# Reshaping a nanobody against a Propioniciclava MGMT family protein

The target is an MGMT family protein from Propioniciclava, a member of a family known for repairing alkylated DNA.

Target sequence: MPPEHADAIARVLLAVSVIPAGRVATYGDIGRVAGVGPRQVGAVLRDHDEREQGASVPWWRVLSASGTSPVLDAARPFWDAEGITVDASGRGCRLRAYRADPHQLAADYAAALTAGAAGPDGRGVTLS

The binder is a nanobody (VHH), numbered sequentially along its chain.

Starting design: EVQLVESGGGLVQPGGSLRLSCAASGRTSSLSLMGWFRQAPGQEREFVALIFRRRGGTDYSDSAKGRFTISRDNAKNTVYLQMNSLKPEDTGVYFCAAINFTEDGLEYWGQGTQVTVSS

In silico complex, binder last:
Amino acid sequence: MPPEHADAIARVLLAVSVIPAGRVATYGDIGRVAGVGPRQVGAVLRDHDEREQGASVPWWRVLSASGTSPVLDAARPFWDAEGITVDASGRGCRLRAYRADPHQLAADYAAALTAGAAGPDGRGVTLS
Amino acid sequence: EVQLVESGGGLVQPGGSLRLSCAASGRTSSLSLMGWFRQAPGQEREFVALIFRRRGGTDYSDSAKGRFTISRDNAKNTVYLQMNSLKPEDTGVYFCAAINFTEDGLEYWGQGTQVTVSS
Repeated sequence: MPPEHADAIARVLLAVSVIPAGRVATYGDIGRVAGVGPRQVGAVLRDHDEREQGASVPWWRVLSASGTSPVLDAARPFWDAEGITVDASGRGCRLRAYRADPHQLAADYAAALTAGAAGPDGRGVTLS
Repeated sequence: EVQLVESGGGLVQPGGSLRLSCAASGRTSSLSLMGWFRQAPGQEREFVALIFRRRGGTDYSDSAKGRFTISRDNAKNTVYLQMNSLKPEDTGVYFCAAINFTEDGLEYWGQGTQVTVSS
């Protein structure tokens, strides 16, 4: 069993967990940080409590490449709490306004890995 | 393709308890989580609680923490919301939701069950 595959779920969940409140990332953004494709990111999120019993990750912050959410109605209360405004299309938000900086996301992910901090949850784990 | 049926709502006095149920049928194996949302008249729909399908991780709104408990019976494809210490501000229609996360993800909603907390 390759070591990289044994950790892929944990890498995706950690990458999602460091998206700051009020920001979003695409499946592709998470995939680049975690070293997997965007379809694998989606599969991990579908089953994401497998590694983190009793915790959730901020799934409402992960969007398609066009900034749309196929589960917008469920995401909306979390977006309202974080100040993410639905765009004119009614199906997502403006990525230009809300997308987490990909470089900073990668840096925060790397910092979370080296700190050995808490695993992924619905709260961000970024401390710097 | 997934159908959700809520039950267990009703009228209760402040401080009372209710247990809501949400039975899921259809293609439930692809669901990521199920949860409860509520909406009072004239208000936006608000998150209450969720539970993840596989290992049962839970999350609660601030207003629900300590008073409400979400649980599941996977054999029956049913999720429950135990609501204790109810307050008038808990009044509203409670909707069950089920979500499949992916780029092609889908969300499913029940028709809602009324909860009224009044003296």

The site spans the target's helical residues Tyr27, Leu45 to Asp47, Trp59 and Leu72 to Phe78, plus loops bearing His48, Ser56 and Val71. The nanobody meets it with all three CDR loops and some framework side chains. All structures and changes in binding described here come from computation, not experiment.

## E107L

E107L, in CDR3, is predicted to weaken binding. The binder's Glu107 rests against target Val71 and hydrogen-bonds to the backbone of Asp73 and Ala74. Leucine cannot make those bonds, which may explain why this candidate has no reliable modelled pose.

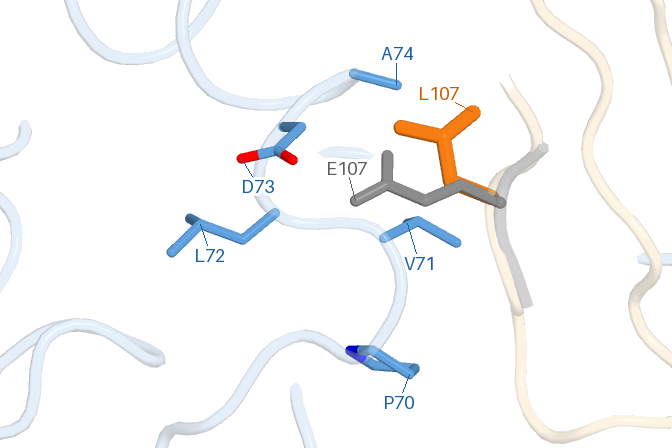
E107L overlaid on the earlier pose near target Pro70 to Ala74, with the old side chain gray, the new one orange and target residues blue. These views use one predicted model apiece and draw its polar contacts as dashes; a bond that most other predictions lack is treated as absent in the text.

## R54K + G105N + L106F

R54K + G105N + L106F underperforms in silico. The original residues only graze the target: Arg54 of CDR2 at Asp49, and Gly105 and Leu106 of CDR3 around Val71. The candidate cannot be placed confidently, and no single replacement can be blamed.

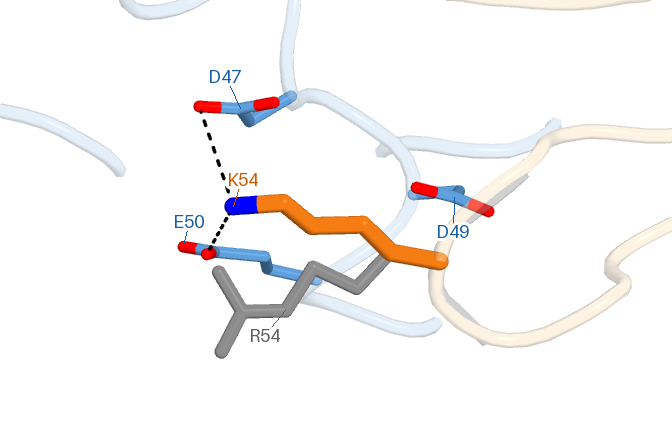
R54K beside target Asp47, Asp49 and Glu50.

## I99Y + E103K + E107I

The CDR3 candidate I99Y + E103K + E107I is a poorer predicted binder. It enlarges Ile99, which lies against target Val71 and Ala74, reverses a charge beside target Tyr27, and again removes Glu107's hydrogen-bonding group. Any of these could account for its uncertain pose.

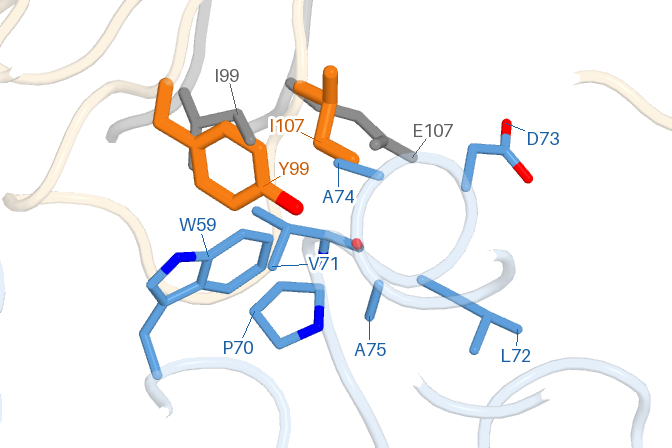
E107I and I99Y overlaid on the earlier pose, near target Trp59 and Pro70 to Ala75.

## R55S

R55S is predicted to diminish binding. In CDR2, Arg55 leans on target Asp49 and hydrogen-bonds to it through its own backbone. Serine gives up length and positive charge beside an acidic patch, a possible cost, though no dependable pose emerges to show it.

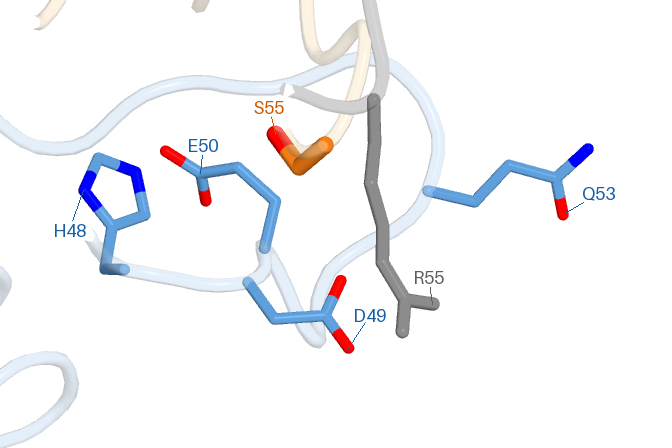
R55S near target His48, Asp49, Glu50 and Gln53.

## F52Y + R54N + R55S

F52Y + R54N + R55S is predicted to bind more tightly. Tyr52 keeps an aromatic ring against target Ser56 and adds a hydrogen bond to Trp59. Asn54 bonds to the backbone of target Asp47, and Ser55 to Asp49 and Glu50. Elsewhere, the binder's Leu50 gains contact with target Phe78.

R55S alone is unfavorable, so its neighbors apparently change or outweigh its effect. All three replacements enter the best design so far.

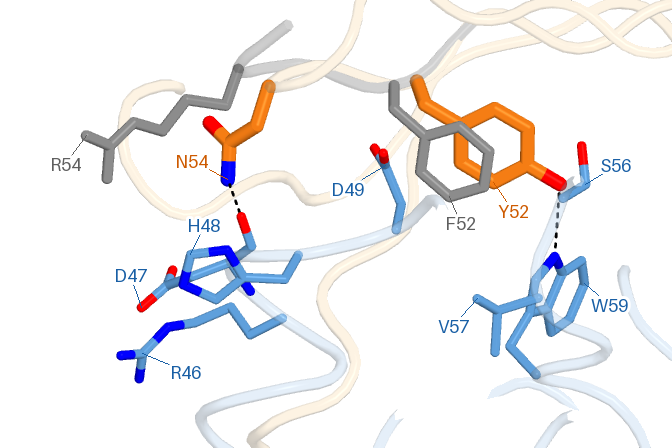
F52Y and R54N beside target Arg46 to Asp49, Ser56 and Trp59.

## L106S + E107D

L106S + E107D outperforms the best design so far in silico, and both replacements are kept. Asp107 preserves the hydrogen bonds to target Asp73 and Ala74 and adds a backbone-to-backbone bond with Pro70, while Ser106 stays peripheral. The binder's Tyr52 also gains a hydrogen bond to target Ser56, Thr102 meets Gly42, and Asp104 forms a salt bridge with Arg39. The shorter side chains may let CDR3 settle differently, but their contributions cannot be separated.

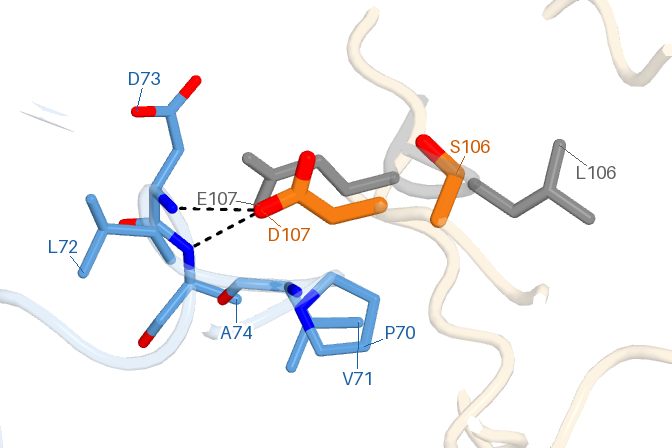
E107D and L106S along target Pro70 to Ala74.

## S106D

With S106D, the candidate is predicted to bind more weakly. Either side chain merely brushes target Pro70 and Val71. The losses lie elsewhere: the bonds from binder Tyr52 and Asp59 to target Ser56, and the Arg39 salt bridge. Another negative charge in an already acidic CDR3 may shift the loop.

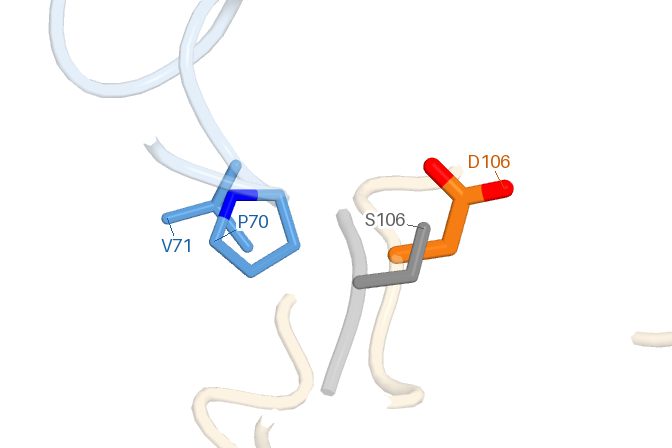
S106D next to target Pro70 and Val71.

## N54F + S106W

N54F + S106W is a far poorer predicted binder. Phenylalanine lacks the polar group that Asn54 offers beside target Asp47, and tryptophan puts great bulk at a marginal contact. Either might be disruptive, but the pose is too uncertain to tell.

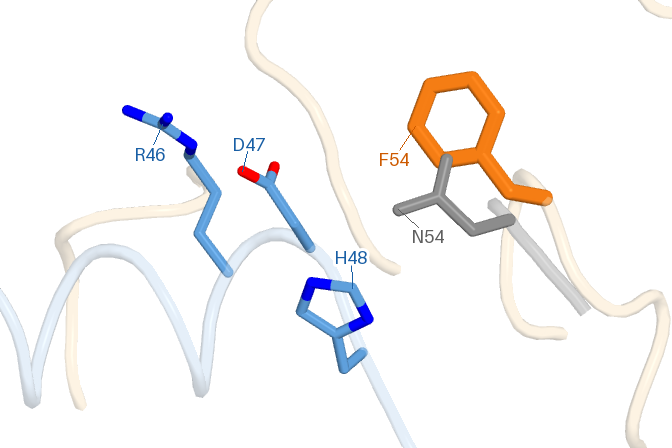
N54F overlaid on the earlier pose, near target Arg46, Asp47 and His48.

## S55T

S55T underperforms in silico. Threonine retains serine's hydrogen bond to target Asp49 and adds some packing there, while the binder's Asp104 loses its salt bridge to Arg39. The local contacts do not explain the decline.

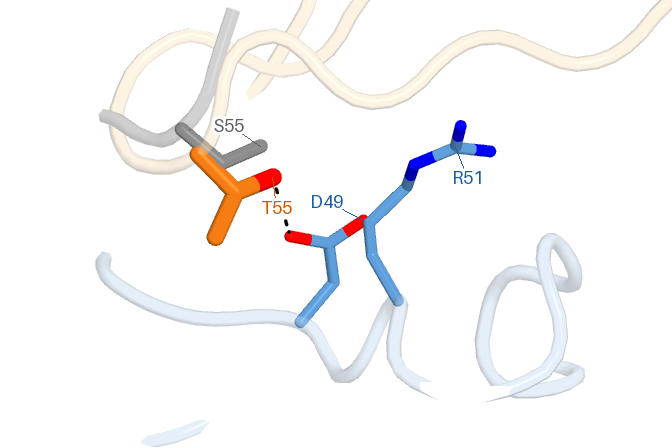
S55T beside target Asp49 and Arg51.

## F101L

F101L is predicted to boost binding greatly and is carried forward. In CDR3, Leu101 keeps phenylalanine's contacts with target Leu45 and Trp59 and its backbone bond to Tyr27. Two hydrogen bonds to target Ser56 and Asn54's packing against Asp47 actually disappear, so added contacts are not the explanation. A smaller, nonplanar side chain may simply fit this hydrophobic patch better.

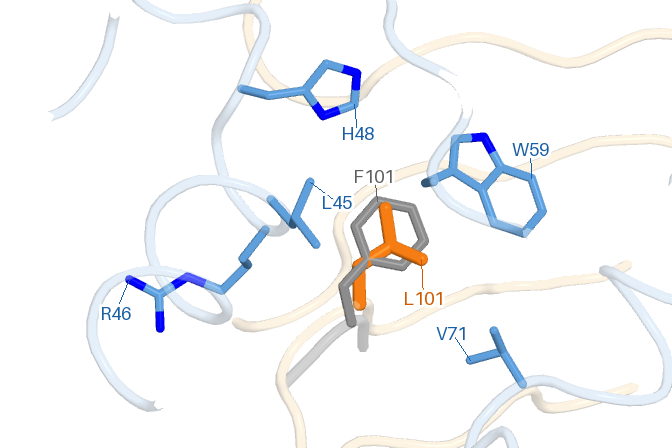
F101L among target Leu45, Arg46, His48, Trp59 and Val71.

## D107R

D107R is predicted to weaken binding sharply, and leaves no credible pose. The binder's Asp107 sits near the like-charged target Asp73, so a positive charge might seem attractive. However, backbone NH groups near the start of a helix favor hydrogen-bond acceptors, and arginine's side chain is a donor. Those bonds probably outweigh the repulsion.

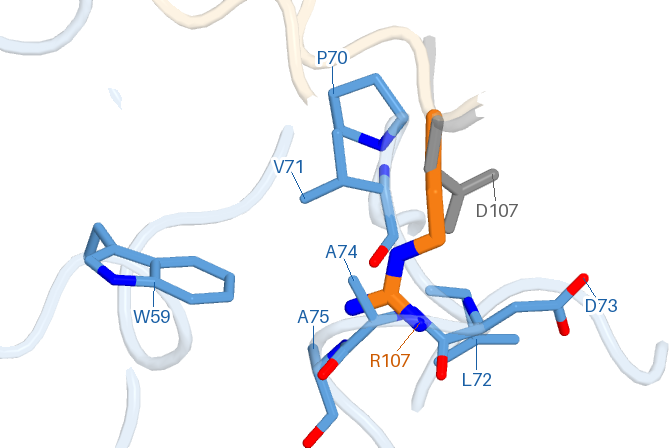
D107R overlaid on the earlier pose, near target Trp59 and Pro70 to Ala75.

## T102G

T102G gives a better predicted binder and joins the best design so far. Thr102 in CDR3 presses against target Arg46, whereas glycine only skims Tyr27, Gly42 and Pro70. The binder's Leu101 also loses its backbone bond to Tyr27. Since contacts are lost, the gain may reflect relieved crowding or greater backbone freedom.

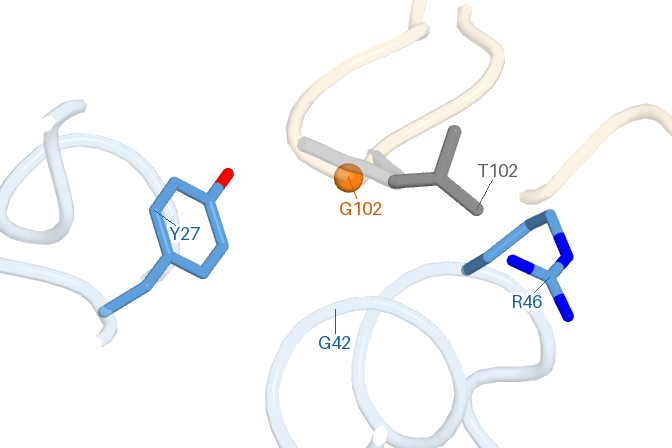
T102G near target Tyr27, Gly42 and Arg46.

## N54R + E103V

N54R + E103V leaves predicted binding about the same and is not adopted. Arg54 maintains the bond to target Asp47's backbone, and Val103 rests on target Tyr27 as glutamate does. Framework Phe37 loses contact with target Ala74, with no evident net cost.

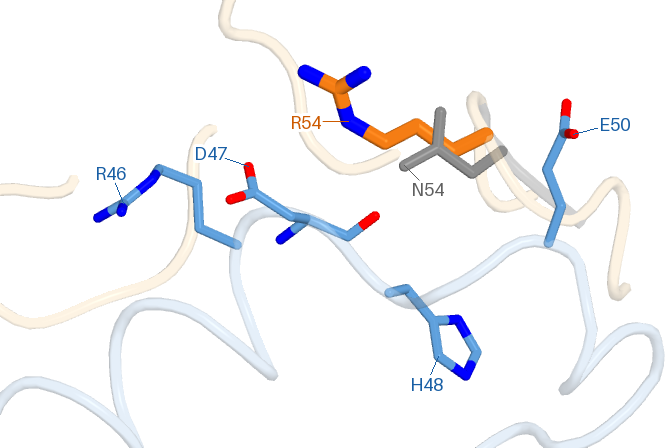
N54R beside target Arg46, Asp47, His48 and Glu50.

## N54R

N54R alone also performs about equally in silico, so Asn54 stays. Arginine trades the bond to target Asp47's backbone for a salt bridge with that residue and contact with Glu50. The exchange appears even, which suggests that E103V is roughly neutral too.

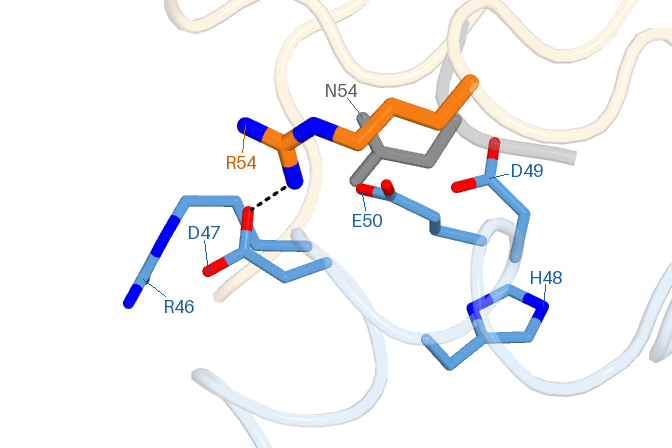
N54R alongside target Arg46 to Glu50.

## G102L + E103F

G102L + E103F is predicted to bind much more weakly, with no trustworthy pose. Both replacements add bulk to CDR3 near target Tyr27. Crowding at binder position 102 would agree with glycine's advantage over threonine, but Phe103 could also be responsible.

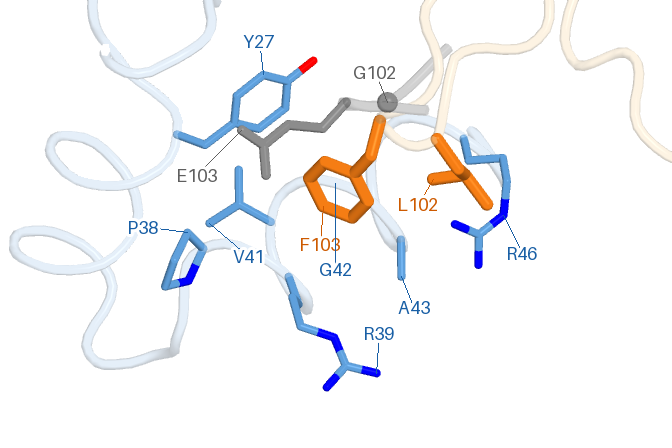
G102L and E103F overlaid on the earlier pose, near target Tyr27, Pro38, Arg39, Val41 to Ala43 and Arg46.

## The final design and its interface

The best design overall carries F52Y + R54N + R55S + F101L + T102G + L106S + E107D. It is a far better predicted binder than the starting design, with a confidently modelled interface.

Final design: EVQLVESGGGLVQPGGSLRLSCAASGRTSSLSLMGWFRQAPGQEREFVALIYRNSGGTDYSDSAKGRFTISRDNAKNTVYLQMNSLKPEDTGVYFCAAINLGEDGSDYWGQGTQVTVSS

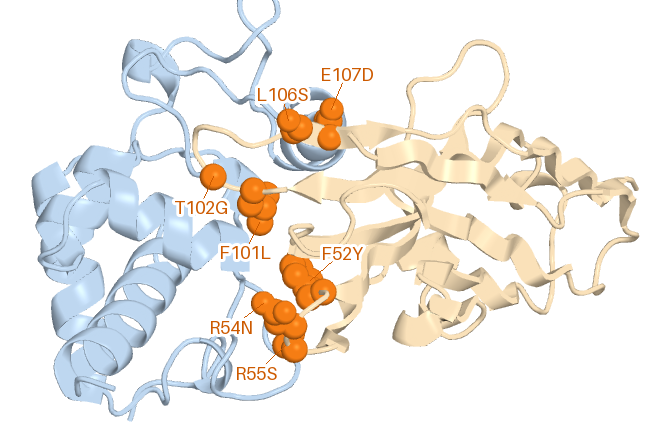
The final complex, with the target pale blue, the binder pale orange and side chains that differ from the start as orange spheres.

The predictions favor a hydrophobic center, with binder Leu33, Ile99 and Leu101 against target Trp59, and leucine preferred to phenylalanine at 101. The unchanged framework residues Phe37, Phe47 and Trp109 cover the target's helix from Asp73 to Phe78.

Around that center, they favor an acidic side chain at binder position 107 to bond with the backbone of target Asp73 and Ala74, glycine at 102, and a small, neutral residue at 106. In CDR2, they favor Tyr52 bonding to target Trp59, together with Ser55 and either asparagine or arginine at 54.

They argue against leucine or arginine at 107, aspartate at 106 and threonine at 55. Added bulk at 102 and 106 is also suspect, although it is tested only in combinations.